# Designing a helical minibinder against gamma-soluble NSF attachment protein

A lone phenylalanine sits amid aliphatic side chains at this site on gamma-soluble NSF attachment protein from Endopterygota, with charged residues around the rim. The structures and outcomes described here all came from computer predictions of the interface, not from measurements.

Target, possibly one domain of the protein: MSKIEEANEHIRQAEKALKLTFLKWRPDYEVAADEYSHAATCFRIAKSYAQCKDCLVKAADCYKQTKAWFHAAKSIEQALVICKEMGDLSEISKLAHSACSLFQQHGSPESGVTALDKAAKMLEATQPQQALELFKRAADIIMVGPAVLCHKSKQIITKI

Starting 63-residue binder: DDEADEIAREMAKIFAVAGALAFALDDDDDDEYARRFFSFLYRIYAIYYKLYKEEKKKKKKKK

The binder's second helix lay across that phenylalanine, target Phe135, while its first helix met the target's C-terminal end. Each mutant was built on and compared with the best design so far, called the parent sequence.

## 1. Positions 10, 31 and 47

This mutant changed glutamate 10 to methionine, aspartate 31 to asparagine and isoleucine 47 to valine. Only binder Ile47 had made steady contacts, with target Glu124, Pro128, Ala131, Leu132 and Phe135. Predicted binding was judged far worse than the parent's. The shorter valine lost target Ala131, perhaps leaving a gap, but the three effects could not be separated.

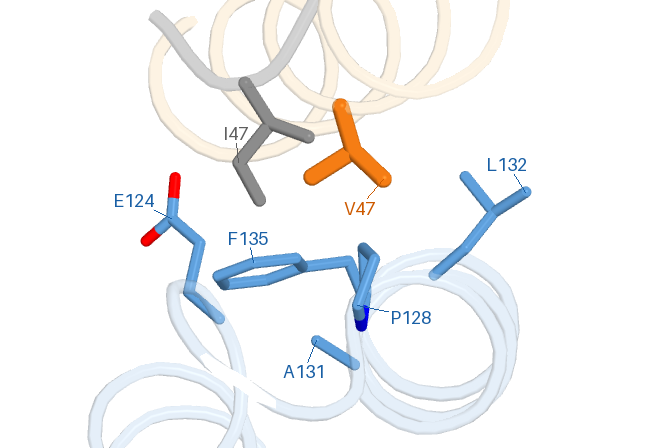
Isoleucine 47 to valine near target Pro128, Ala131 and Phe135, with the old side chain gray, the new one orange and target residues blue. In every panel, a dashed line is a polar contact in that particular model; only those that persist from model to model count as bonds in the text.

## 2. Position 37

The substitution was phenylalanine 37 to tryptophan, where the original ring rested against target Ala139, Ile142 and Ile157. The mutant behaved as a compromised binder in the model. Tryptophan hydrogen-bonded to the target's Ala139 backbone and touched Ile142 and Met143, but binder Leu21 lost target Ser153. The larger ring may have been hard to accommodate.

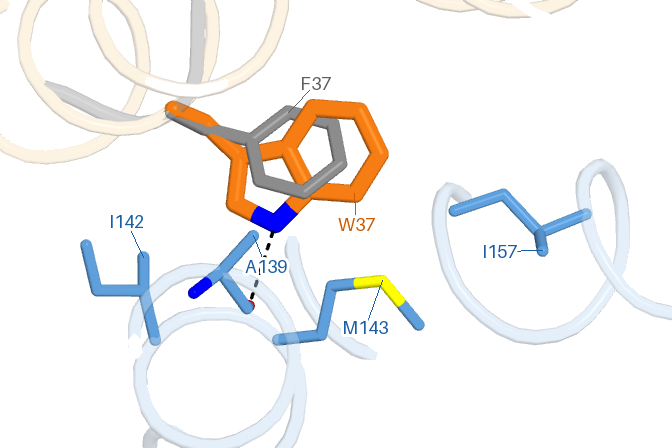
Phenylalanine 37 to tryptophan among target Ala139, Ile142, Met143 and Ile157.

## 3. Position 44

Next came isoleucine 44 to valine, in the second helix against target Leu132, Phe135 and Lys136. With this swap, the binder ended up weaker in the prediction. Valine kept the same neighbours but, being one carbon smaller, probably filled the space less snugly.

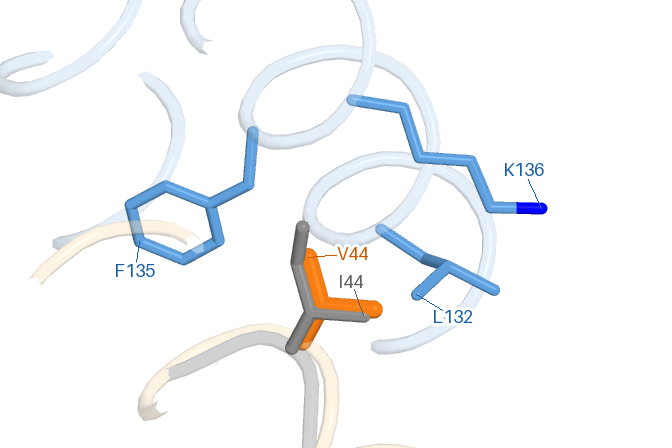
Isoleucine 44 to valine beside target Leu132, Phe135 and Lys136.

## 4. Position 24

In the first helix, a change of alanine 24 to glutamate replaced a methyl group touching target Ile156. No net effect on predicted binding followed. Glutamate kept that contact and formed a salt bridge with target Lys152, which may only have repaid the cost of shedding water.

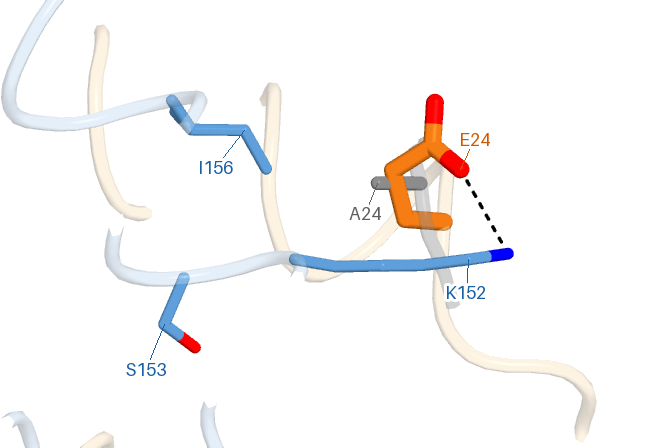
Alanine 24 to glutamate near target Lys152 and Ile156.

## 5. Position 51

This mutant changed leucine 51 to phenylalanine, where the second helix met target Pro128. Per the model, binding moved upward. The ring touched both Pro128 and Gln129 of the target, plausibly covering more surface, and binder Arg36 gained a hydrogen bond to target Thr114. This became the parent sequence.

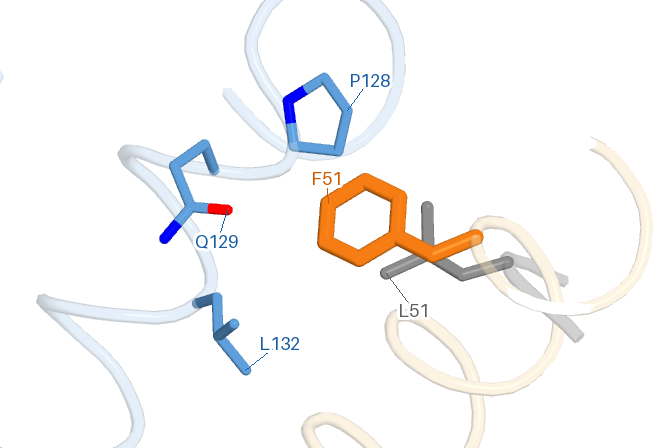
Leucine 51 to phenylalanine beside target Pro128 and Gln129.

## 6. Positions 33, 36 and 48

The substitutions were tyrosine 33 to isoleucine, arginine 36 to methionine and tyrosine 48 to aspartate. The old residues had touched, respectively, target Leu149, Thr114 and Ile142, and Leu132 and Lys136. Computed binding was judged far worse, and the binder could not be placed reliably. Removing two rings and the hydrogen bonds to target Thr114 and Lys136 may together have cost too much.

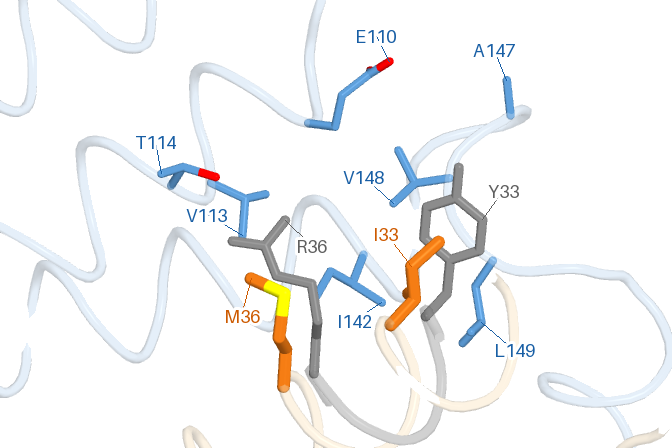
Tyrosine 33 to isoleucine and arginine 36 to methionine near target Thr114, Ile142 and Leu149.

## 7. Positions 21, 37 and 40

This mutant changed leucine 21, phenylalanine 37 and phenylalanine 40 to tryptophan. The first had touched target Ile156, the second Ala139, Ile142 and Ile157, and the third a patch including Val113, Asp117 and Phe135. It behaved as a poorer binder in the prediction. Binder Trp21 reached more target residues and Trp40 hydrogen-bonded to target Asp117, but Trp37, already unfavorable alone, might have accounted for the decline.

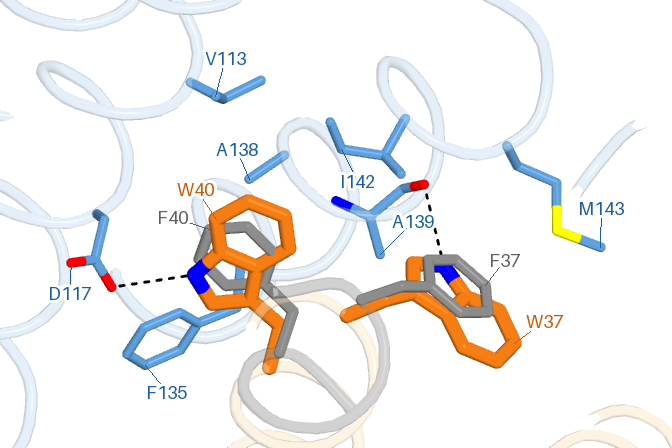
Phenylalanines 40 and 37 to tryptophan near target Asp117, Phe135, Ala139 and Ile142.

## 8. Positions 17, 33 and 51

Here the changes were valine 17 to histidine, tyrosine 33 to phenylalanine and phenylalanine 51 to tyrosine. The originals had contacted, respectively, target Ile157 and Ile160, Leu149, and Pro128 and Gln129. With these swaps, the modelled binder ended up far weaker. Binder His17 lost target Ile157, Phe33 moved to target Ile142 and Pro146, and Tyr51 traded packing on target Gln129 for a backbone hydrogen bond. No single cause stood out.

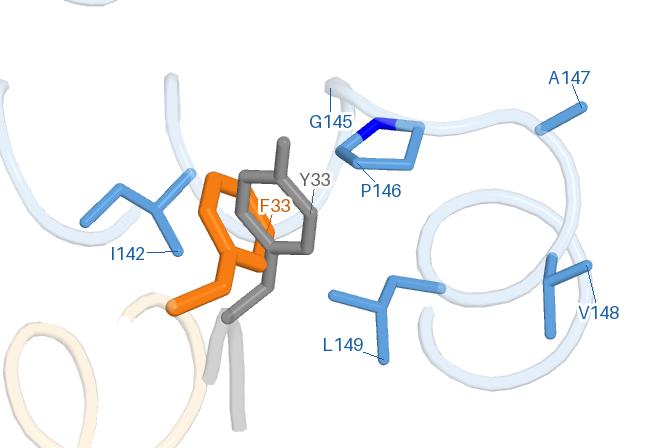
Tyrosine 33 to phenylalanine near target Ile142, Pro146 and Leu149.

## 9. Position 37

The substitution was phenylalanine 37 to leucine, replacing the ring against target Ala139, Ile142 and Ile157. A predicted enhancement of binding followed. Leucine touched target Ala139, Ile142 and Met143. Tryptophan had also exchanged Ile157 for Met143, so a smaller, more adaptable side chain was the likelier explanation. This mutant became the parent sequence.

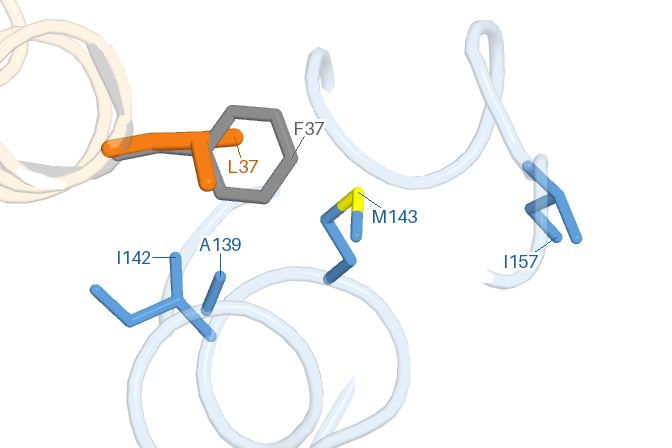
Phenylalanine 37 to leucine among target Ala139, Ile142, Met143 and Ile157.

## 10. Positions 17, 29 and 43

This mutant combined valine 17 to arginine, aspartate 29 to proline in the loop, and arginine 43 to lysine. The first two had only grazed the target. Binder Arg43 had touched target Phe135 and paired with Glu124, but lay near the like charge of Lys121. Modelled binding moved upward.

Binder Lys43 kept the salt bridge without that close approach. Binder Arg17 lay along target Met143, Ile157 and Ile160 and hydrogen-bonded to the Ile160 backbone, while Pro29 made no lasting contact. Less repulsion and added packing could both have helped, and all three substitutions were carried forward.

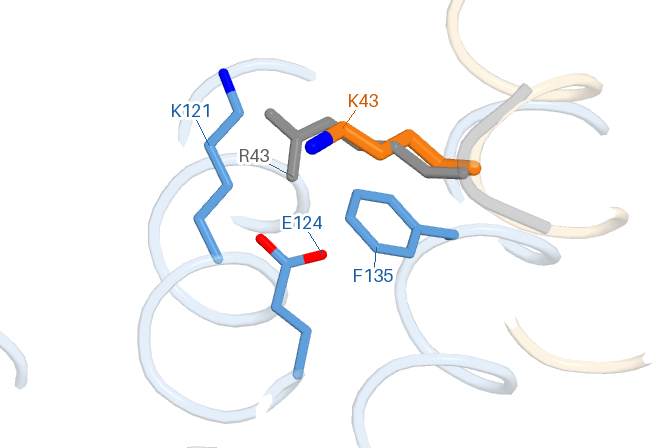
Arginine 43 to lysine near target Lys121, Glu124 and Phe135.

## 11. Positions 21, 34 and 43

The changes were leucine 21 to phenylalanine, alanine 34 to methionine and lysine 43 to glutamine. The old residues had, respectively, touched target Ile157, brushed Ser153, and met Phe135 and Glu124. Predicted binding was judged far worse. The binder shifted, its Arg17 left target Ile157 and Ile160, and its neutral Gln43 could form no salt bridge. Both added bulk and lost charge may have contributed.

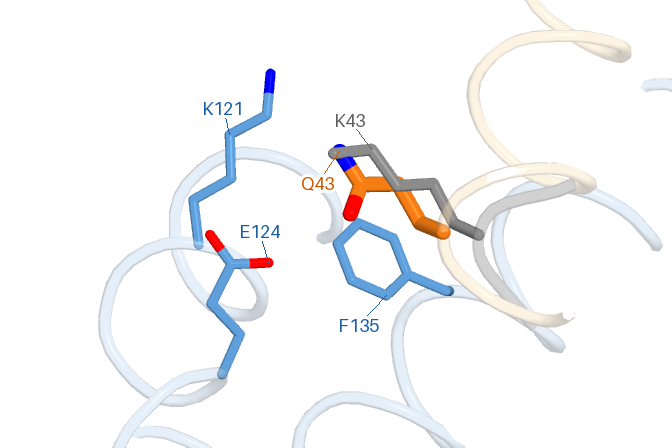
Lysine 43 to glutamine near target Glu124 and Phe135.

## 12. Positions 1, 2 and 24

This mutant changed aspartate 1 to serine, aspartate 2 to proline and alanine 24 to methionine. The aspartates had no steady partners, and the alanine had grazed target Ser153. It behaved in the model much like the parent sequence. Methionine reached target Ser153, Ile156 and Ile157, while binder Leu37 lost target Ile142.

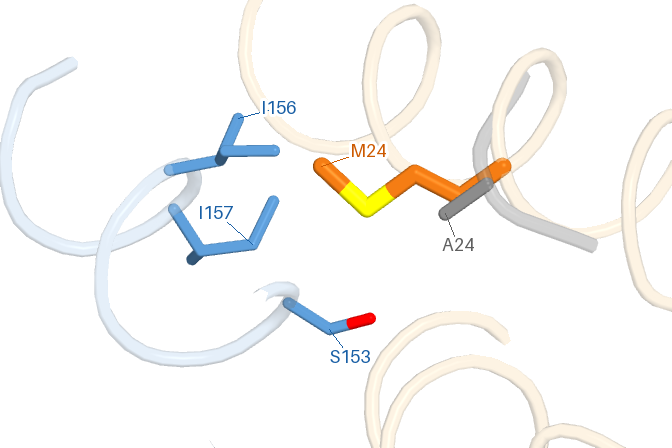
Alanine 24 to methionine beside target Ser153, Ile156 and Ile157.

## 13. Position 15

The substitution was phenylalanine 15 to glutamine, at a first-helix position with no stable target contact. The binder ended up weaker in the prediction. Glutamine made no steady contact either, though binder Leu37 lost target Ile142. The contacts explained little, but the ring may have supported the binder's own fold.

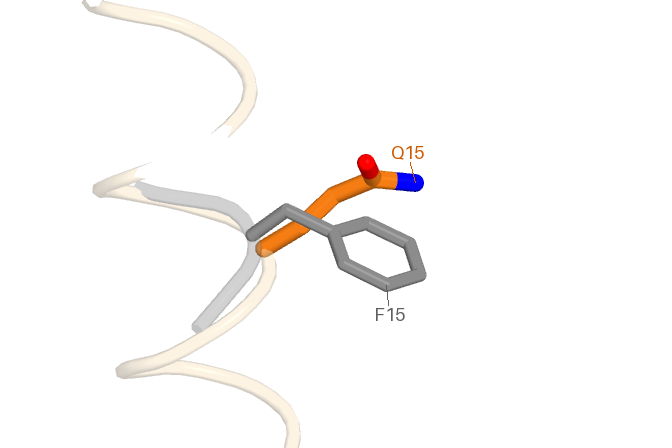
Phenylalanine 15 to glutamine, with no target residue close enough to draw.

## 14. Position 43

Changing lysine 43 to valine replaced the residue that paired with target Glu124 and lay against Phe135. A severe predicted impairment followed, with no dependable placement of the binder. Short, uncharged and less suited to helices, valine probably could not fill either role.

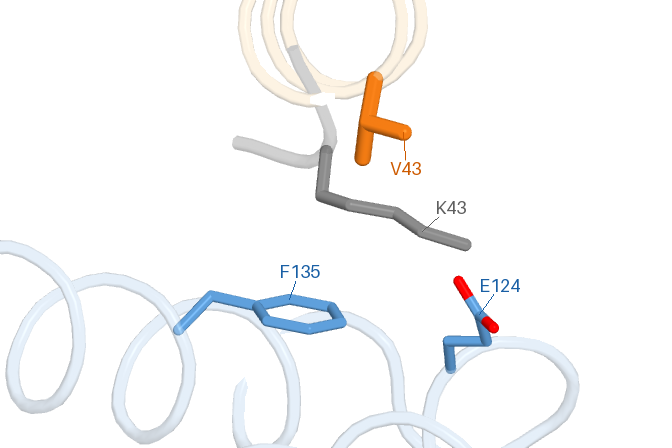
Lysine 43 to valine, overlaid on the parent's pose, near target Glu124 and Phe135.

## 15. Position 24

This time alanine 24 to methionine was made alone, again replacing a faint contact with target Ser153. Per the model, binding moved neither up nor down appreciably. Contacts changed as in mutant 12, suggesting that packing gained here was unimportant or offset by binder Leu37 leaving target Ile142.

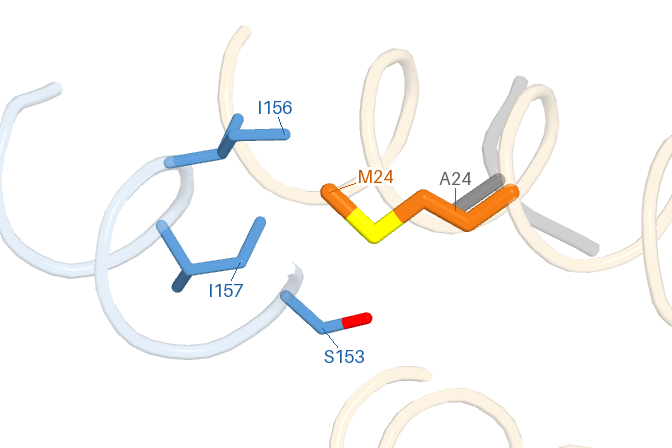
Alanine 24 to methionine near target Ser153, Ile156 and Ile157.

## 16. Position 47

The substitution was isoleucine 47 to leucine, against target Pro128, Ala131, Leu132 and Phe135. Computed binding was judged about equivalent. Leucine kept the same partners, suggesting that branching mattered little at equal volume.

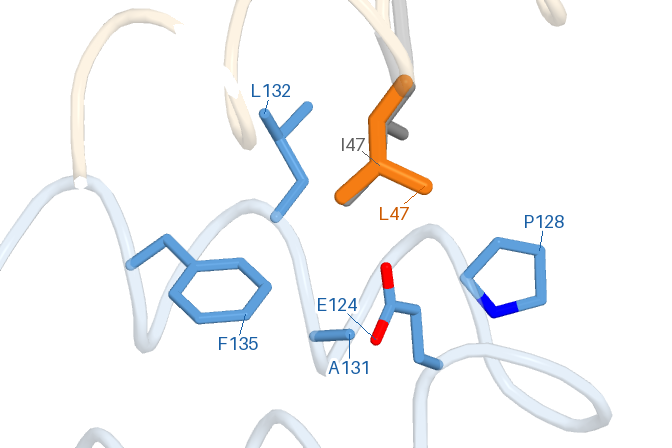
Isoleucine 47 to leucine among target Pro128, Ala131, Leu132 and Phe135.

## 17. Positions 33, 36 and 47

This mutant changed tyrosine 33 to histidine, arginine 36 to methionine and isoleucine 47 to phenylalanine. The tyrosine had touched target Ile142, Met143, Ser153 and Lys154, the arginine had paired with Glu110, and the isoleucine had occupied the patch around Ala131. It behaved as a badly compromised binder in the model. Histidine moved to target Val148, methionine lost the salt bridge and phenylalanine lost target Ala131. Any of these might have been responsible.

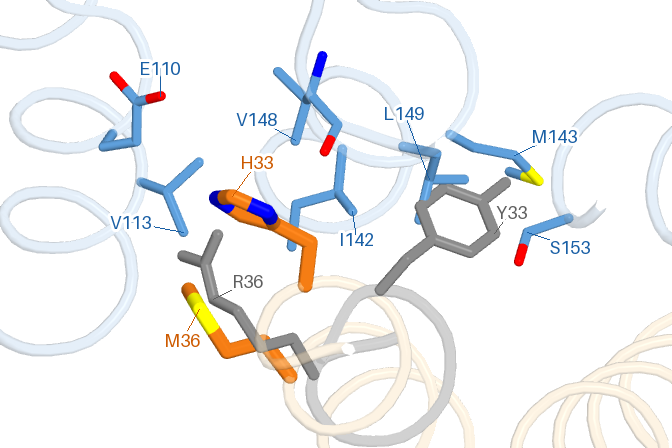
Tyrosine 33 to histidine and arginine 36 to methionine near target Glu110, Ile142 and Val148.

## What the predictions favored

Mutant 10 was the best design, with a confidently modelled interface and far better predicted binding than the start. It carried binder Arg17, Pro29, Leu37, Lys43 and Phe51.

Final sequence: DDEADEIAREMAKIFARAGALAFALDDDPDDEYARRLFSFLYKIYAIYYKFYKEEKKKKKKKK

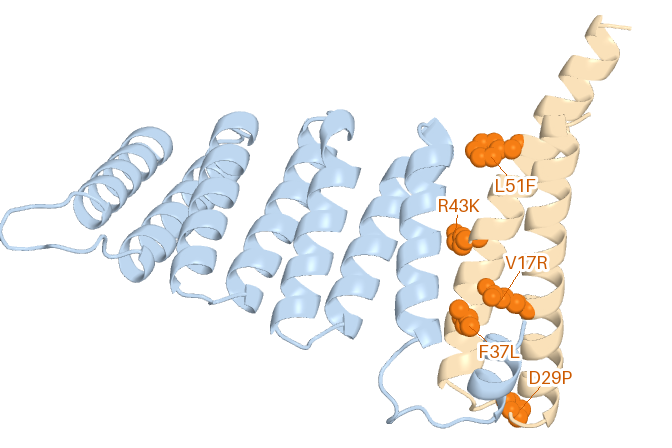
The final complex, with the target pale blue, the binder pale orange and side chains that differ from the start as orange spheres.

The predictions favored a hydrophobic stripe along the binder's second helix, sized to fit: leucine at 37, isoleucine at 44, isoleucine or leucine at 47 and phenylalanine at 51. Binder Phe40 spanned the patch around target Phe135. At the rim, they favored a long, positive side chain at binder position 43, facing target Glu124. Binder Arg17, Tyr33, Arg36 and Tyr48 also contributed contacts, though none was tested alone.

Extra contacts at binder position 24 brought no predicted gain. The binder substitutions to avoid were tryptophan at 37, valine at 43 or 44, and glutamine at 15, even though that position made no steady contact with the target.